Substitutions in a minibinder against a short-chain dehydrogenase/reductase

An exposed strand edge flanked by helices poses two chemical problems at once: its backbone groups need hydrogen-bond partners, and the nonpolar side chains around it need shelter from water. The target here, a short-chain dehydrogenase/reductase from rosids, presents such a site. All structures and binding effects described below are computed, and none is measured.

Target sequence: MSSFGPNSDELPTQRSLGKMAIVTGGATGIGASIVRMFHKHGAKVCILDLRDDGGQQLCESLGGDNTFYLHCDVSIEDDLRHAVDLTVEKFETLDVMVNNAGLSGPVNRNIRDVEISVLEKVVDVNLKRVFIGMKHAARIMIPQSKGGDHFSW

Starting binder, 83 residues: DIFITTVPVEDDDPDVIFYRVLDVRAVDEDGKSVVIITLSIFKTKNNKHVVINVSGFADDDDEEKVEKALEALFEIIEDLRGN

Predicted complex (target, then binder):
Amino acid sequence: MSSFGPNSDELPTQRSLGKMAIVTGGATGIGASIVRMFHKHGAKVCILDLRDDGGQQLCESLGGDNTFYLHCDVSIEDDLRHAVDLTVEKFETLDVMVNNAGLSGPVNRNIRDVEISVLEKVVDVNLKRVFIGMKHAARIMIPQSKGGDHFSW
Amino acid sequence: DIFITTVPVEDDDPDVIFYRVLDVRAVDEDGKSVVIITLSIFKTKNNKHVVINVSGFADDDDEEKVEKALEALFEIIEDLRGN
Repeated sequence: MSSFGPNSDELPTQRSLGKMAIVTGGATGIGASIVRMFHKHGAKVCILDLRDDGGQQLCESLGGDNTFYLHCDVSIEDDLRHAVDLTVEKFETLDVMVNNAGLSGPVNRNIRDVEISVLEKVVDVNLKRVFIGMKHAARIMIPQSKGGDHFSW
Repeated sequence: DIFITTVPVEDDDPDVIFYRVLDVRAVDEDGKSVVIITLSIFKTKNNKHVVINVSGFADDDDEEKVEKALEALFEIIEDLRGN
């Protein structure tokens, strides 16, 4: 069933039709499950990840029309800001921001063998991703929540 | 509470404020937790925009359990925006 014409987009769930979500770390794991759930319910989803193959394959598996993938290191503020700006430029809105990206700690390793630099990277990425994600989501969402008319000053 | 500060502005500048925490668990037949996810949900005052901070883990092989557990998240978001 490759196509049914224009009516194939009228699947049962209409509550999410036209809503725009960003999911960080959305190429695998919990993030990919969140991507699939939002897409199942009719949302448009931007997948931000470092894992290009996984992210692109997920978009292809979902049909490609309502998902897209951007390479983004969420610990780098300019990467996330740019990805958020591109998403809003393309879709005009941001309705849901999911801050999921992060690094796992040294799981499945003997703690006695883990170098402190591994822990330092995990802490750095995970703290930055929450702050940066909240900051740039709020930057877009707060003005939009005021009815769409900009008070420029 | 480092993520949300409600700062009164005069009459027309809504903030992103804390809404809810959703704690999601699934276990296998032996009682071992294979999904442990905490979702911290924040919203704008007009209920149209949501930020979700995710922490926790799930085994990659348990996608179906993760997705079933996360259906509650979608319903919470849709109920919020429907109000």

At the start, the binder's fourth strand pairs with target D95, M97 and N99, and its helix lies against target S33, I34, M37, F38 and H41. Each trial modifies the parent sequence, meaning the best binder so far. Substituted positions always belong to the binder.

Trial 1. With K to E at position 48, A to P at 58, E to N at 67 and E to W at 71 applied, predicted binding is greatly reduced. In the parent, helix residues E67 and E71 form salt bridges with target R36 and K40, which neither neutral replacement can do. The variant cannot be placed reliably on the target, so the cause remains uncertain.

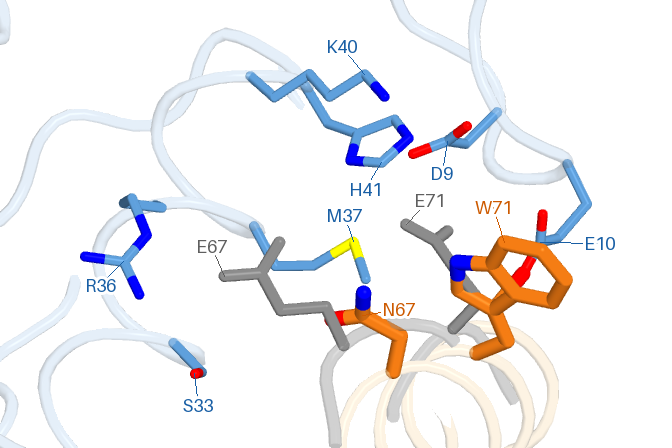
E to W at 71 and E to N at 67 near target S33, R36, K40 and H41, with old side chains gray, new ones orange and target residues blue. Dashes in these pictures mark polar contacts in a single prediction; some don't hold up in repeat predictions, and the text doesn't count them.

Trial 2. Assuming the binder acquires D to N at position 15 and N to D at 46, the complex is expected to be less stable. Loop residue N46 hydrogen-bonds to the backbone of target S145, whereas D46 finds no lasting partner, perhaps because a carboxylate cannot donate a hydrogen bond. Position 15 also gives up a glancing contact with target I142.

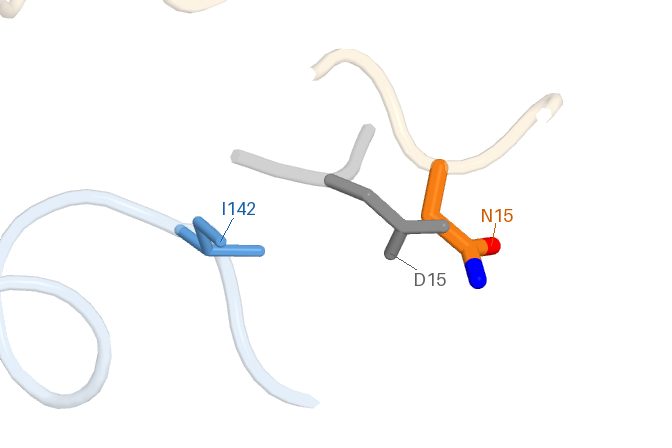
D to N at 15, beside target I142.

Trial 3. F to N at position 3, V to P at 50, V to F at 66 and E to Y at 67 in the binder sharply weaken predicted binding. No dependable bound arrangement emerges. In the parent, F3 covers target V130 and M134, and the V50 backbone pairs with target D95 and M97. Proline lacks the amide hydrogen that such pairing uses, making it a plausible culprit.

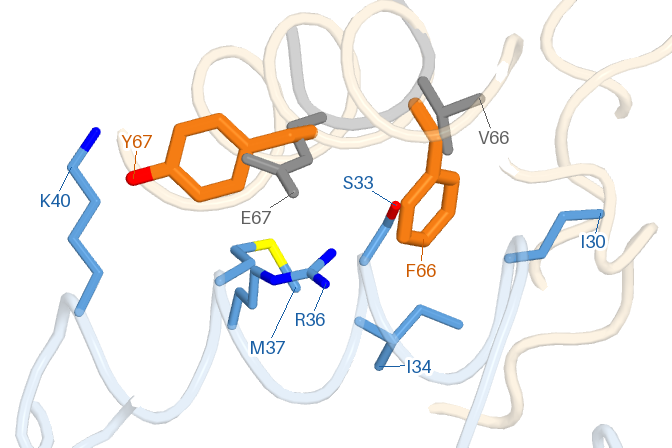
E to Y at 67 and V to F at 66, overlaid on the parent's pose near target I30, S33, R36 and M37.

Trial 4. The variant with A to V at position 58, I to L at 77 and R to F at 81 has a looser predicted grip. V58 and L77 still meet target I30 and F38, respectively, and F81 reaches target L17, K19 and V96. Elsewhere, binder I37 leaves target I30, and binder F42 trades target M134 for I142. These contacts do not clearly explain the decline.

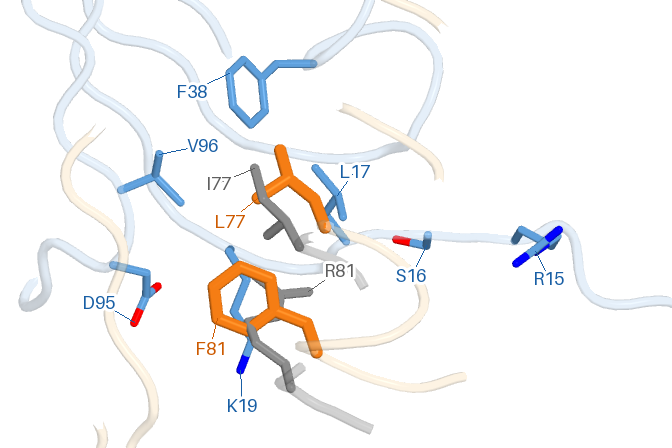
R to F at 81 and I to L at 77, with target L17, K19, F38 and V96.

Trial 5. Should D to S at position 11 and R to F at 81 be adopted, the target is predicted to be held more tightly. Loop position 11 has no persistent contact before or after. In the helix, R81 puts a positive charge beside target K19; F81 keeps that contact without the repulsion and adds target V96. This likely explains the gain, although F81 does not offset its companions in trial 4. Both substitutions enter the parent sequence.

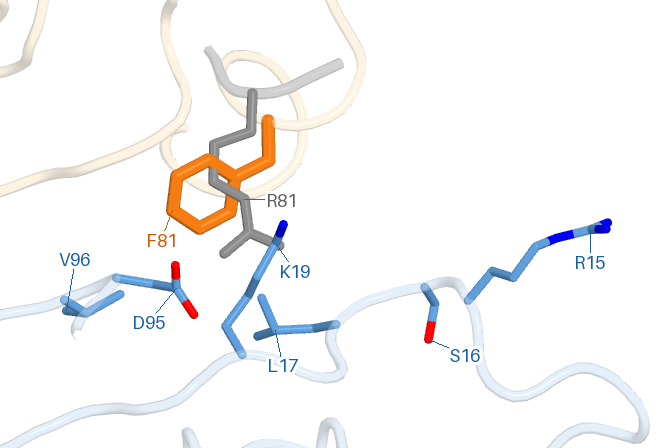
R to F at 81, among target L17, K19, D95 and V96.

Trial 6. Grafting F to E at position 42, V to A at 50, A to D at 58 and E to I at 63 onto the parent sequence greatly loosens its modelled grip. On the third strand, F42 rests against target M134, while E42 only grazes target S145. I63 forfeits a salt bridge with target R36. These losses seem to outweigh a new hydrogen bond from D58 to the backbone of target I30. A50 preserves the strand pairing.

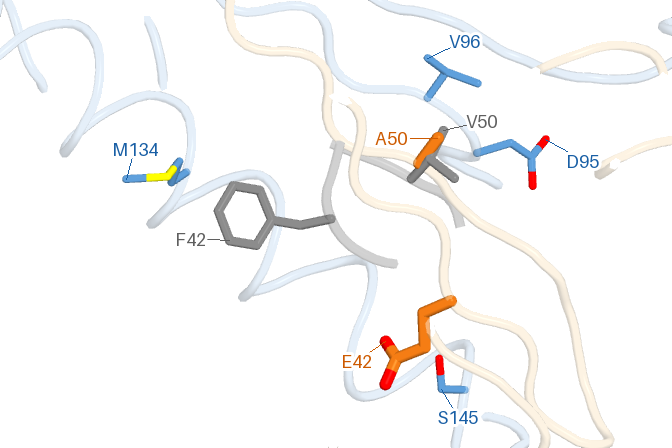
V to A at 50 and F to E at 42, with target D95, V96, M134 and S145.

Trial 7. With H to Y at position 49 and I to V at 52 applied, computed binding is much reduced. H49 hydrogen-bonds to the backbone of target L94 and lies against target M141. Y49 instead pairs with target D95 and M97, previously the role of binder position 50, while V52 abandons target M97 and N99 for M134. The binder moves, apparently because its strand slips out of register.

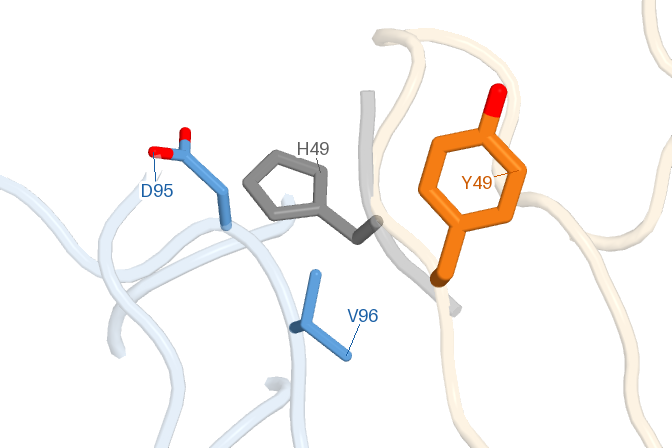
H to Y at 49 near target D95 and V96, with the parent overlaid on the new pose.

Trial 8. Assuming the binder acquires D to N at position 15, V to A at 50, F to V at 74 and I to L at 77, the complex is predicted to be more stable. N15 exchanges a salt bridge with target K146 for a hydrogen bond to the backbone of target P143. V74 meets target F38 and H41, where F74 meets L17, M37 and H41. A50 and L77 keep their predecessors' contacts. The binder repositions, and the smaller side chains may let it settle more snugly. All four substitutions are carried forward; none can be credited alone.

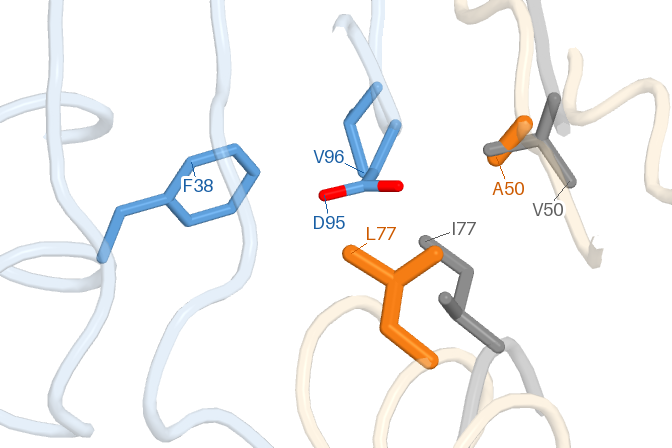
V to A at 50 and I to L at 77, with target F38, D95 and V96.

Trial 9. A to L at position 50, E to F at 67 and E to P at 78 in the binder severely weaken modelled binding. E78 forms a salt bridge with target R15 and a hydrogen bond with target H41; P78 makes neither and may distort the helix. F67 merely brushes target S33. L50 retains the strand pairing, but its bulk could contribute to the accompanying shift of the binder.

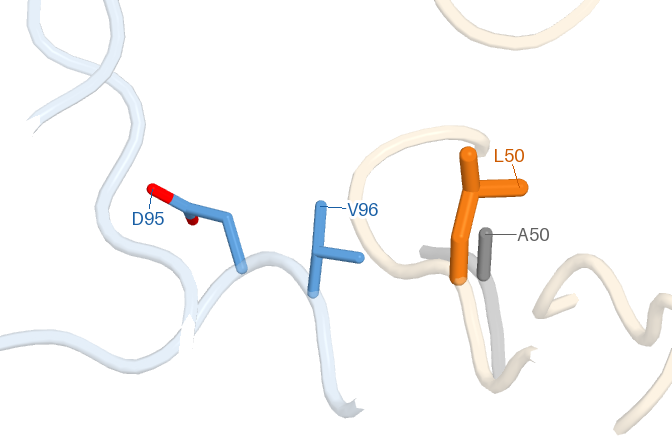
A to L at 50, beside target D95 and V96.

Trial 10. The variant with H to L at position 49 and F to V at 81 has a far looser expected grip. L49 loses the histidine's hydrogen bonds to the backbone of target L94 and M141 and pairs with target D95 and M97, echoing the apparent slip in trial 7. V81 scarcely reaches target K19 and gives up the ring's contacts with target D95 and V96.

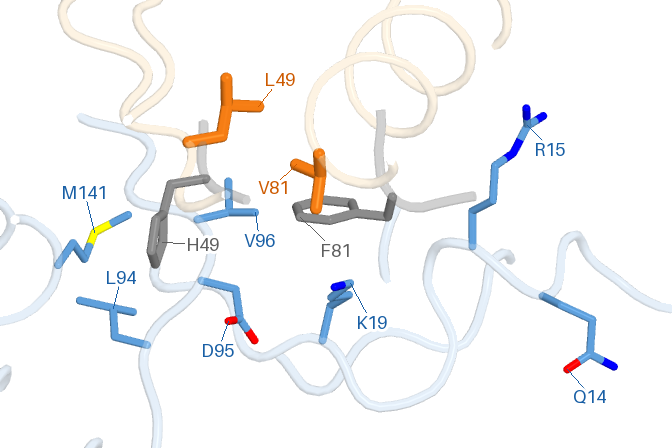
H to L at 49 and F to V at 81, with target K19, L94, D95, V96 and M141.

Trial 11. Should V to M at position 66, L to V at 70, L to E at 77 and E to Y at 78 be adopted, the target is predicted to be held much more weakly. The binder shifts, and M66 settles against target G29 and I30. Further along the helix, V70 loses target M37, E77 leaves target F38 to hydrogen-bond with S16, and Y78 cannot form a salt bridge with target R15. Poorer coverage of the nonpolar patch is a likely contributor.

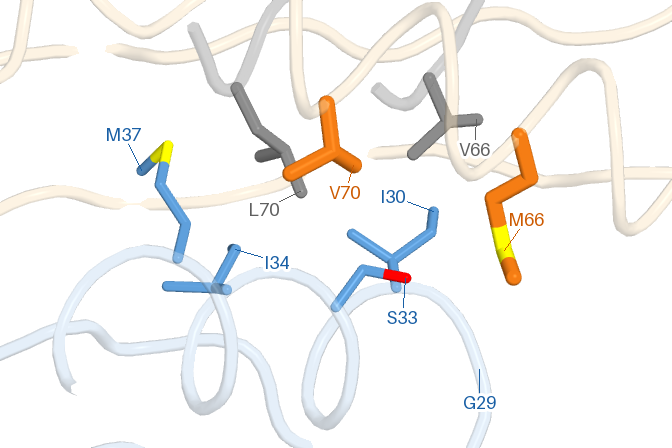
L to V at 70 and V to M at 66, against target G29, I30, S33, I34 and M37.

Trial 12. Grafting I to F at position 52 and L to M at 73 onto the parent sequence greatly loosens its predicted grip. F52 keeps the strand pairing and the contacts with target V96 and V98, and adds target F38, which position 73 touches before and after. The contacts do not explain the loss, though crowding around target F38 is possible.

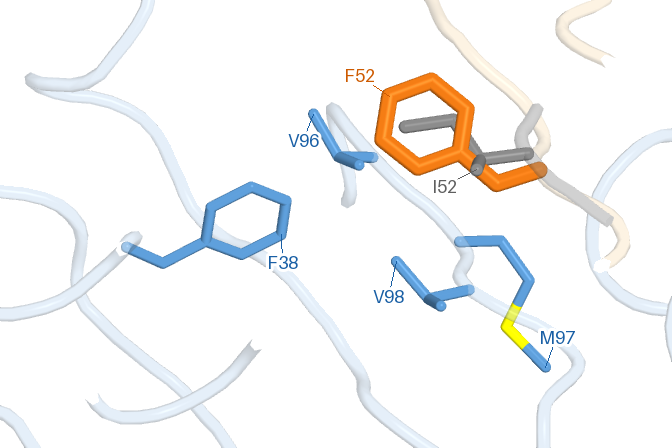
I to F at 52, with target F38, V96, M97 and V98.

Trial 13. With D to N at position 13, V to I at 16 and G to N at 82 applied, predicted binding is enhanced. In the loop, V16 contacts target I142, whereas I16 lies against target W153. N13 adds light contacts with target H150 and W153, and N82, at the helix end, now skims target Q14, R15 and S16. Nonpolar packing on the tryptophan ring may help, but that effect is not isolated. All three substitutions join the parent sequence.

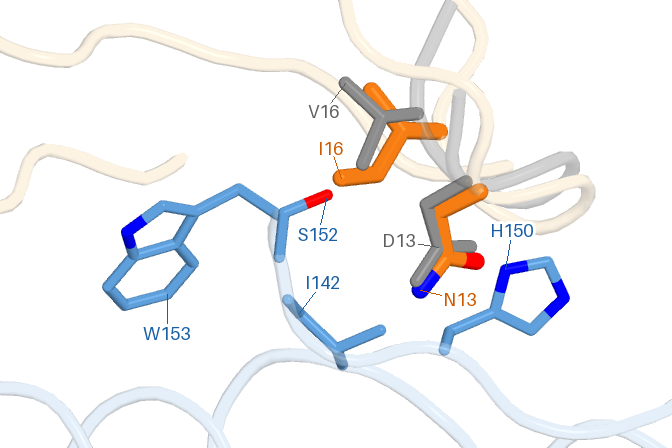
D to N at 13 and V to I at 16, near target I142, H150, S152 and W153.

Trial 14. Assuming the binder acquires A to Q at position 50 and F to Y at 81, the modelled complex is far less stable. Q50 maintains the backbone pairing, but Y81 loses target L17 and D95. The binder shifts, taking its F42 away from target M141 and I142. Both substitutions add size and polarity beside target V96, which may suit that nonpolar spot poorly.

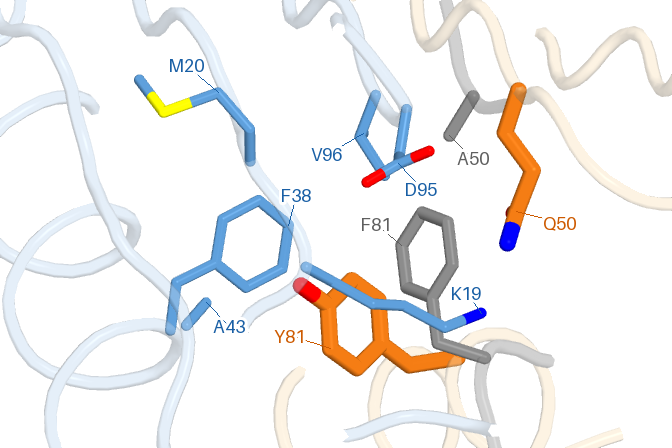
F to Y at 81 and A to Q at 50 near target K19, D95 and V96, with the parent overlaid on the new pose.

Trial 15. A to G at position 50, V to Y at 74 and E to L at 78 in the binder strongly weaken computed binding. G50 loses the pairing with target D95 and M97, perhaps because glycine makes the strand too flexible. Y74 hydrogen-bonds to the backbone of target R15 but leaves target F38, as does binder L73. L78 keeps target R15 and loses L17.

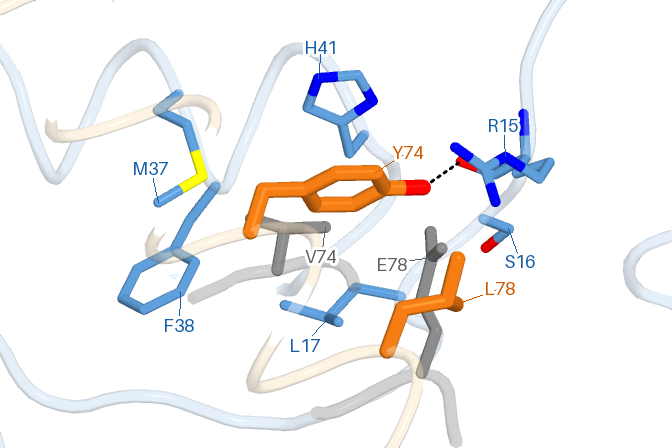
V to Y at 74 and E to L at 78, with target R15, L17, M37, F38 and H41.

Trial 16. The variant with V to I at position 34, V to P at 51, I to V at 52 and N to T at 82 has a much looser predicted grip. Positions 34 and 82 lose only faint contacts. P51 stays on target M141 but loses W153, V52 no longer pairs with target N99, and binder V54 now pairs with target M97. The strand again appears misaligned, which either the proline or the shorter V52 could cause.

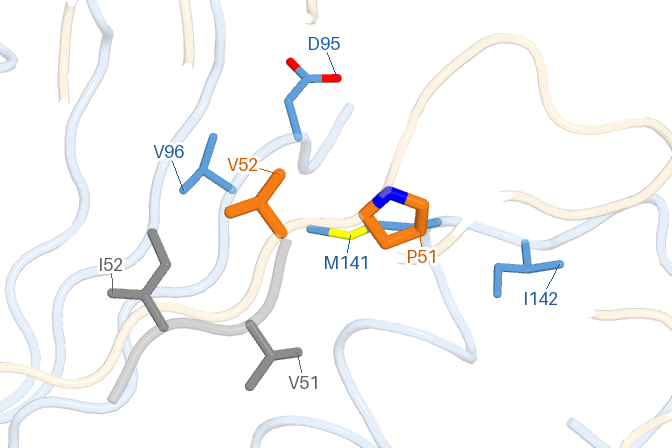
V to P at 51 and I to V at 52 near target D95, V96, M141 and I142, with the parent overlaid on the new pose.

The best design comes from trial 13 and is predicted to bind far better than the start. It carries S11 and F81 from trial 5; N15, A50, V74 and L77 from trial 8; and N13, I16 and N82 from trial 13.

Final sequence: DIFITTVPVESDNPNIIFYRVLDVRAVDEDGKSVVIITLSIFKTKNNKHAVINVSGFADDDDEEKVEKALEALVEILEDLFNN

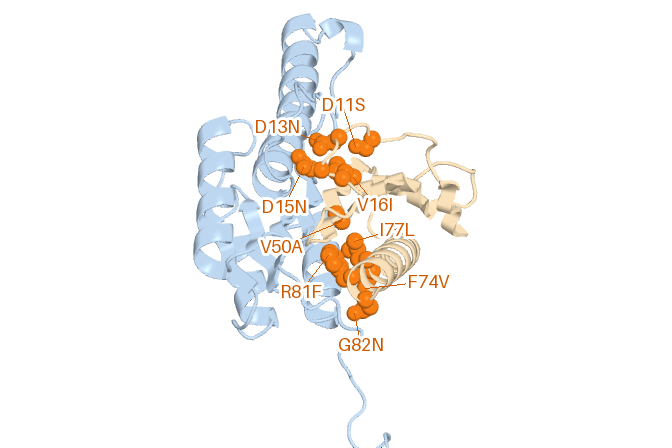
The whole final complex, with the target pale blue, the binder pale orange and side chains that differ from the start as orange spheres.

The predictions favor a binder strand held in register, with positions 50, 52 and 54 paired to target D95, M97 and N99. They favor histidine at 49, a small nonpolar side chain at 50 and isoleucine at 52. On the binder helix, aliphatic residues at 70, 73, 74 and 77 cover the patch around target I34, M37 and F38, glutamate at 78 lies by target R15, and phenylalanine at 81 sits on target K19 and V96. Across the strand, nonpolar binder residues I16, F42 and V51 gather around target M141, I142 and W153, while binder N15 offers a hydrogen bond to target P143.

Because every trial combines substitutions, these preferences are inferences. With that caution, the predictions argue against proline in the pairing strand or helix, glycine or long side chains at 50, replacing H49 or I52, and placing charge at 42 or 77, where the binder faces nonpolar target surface.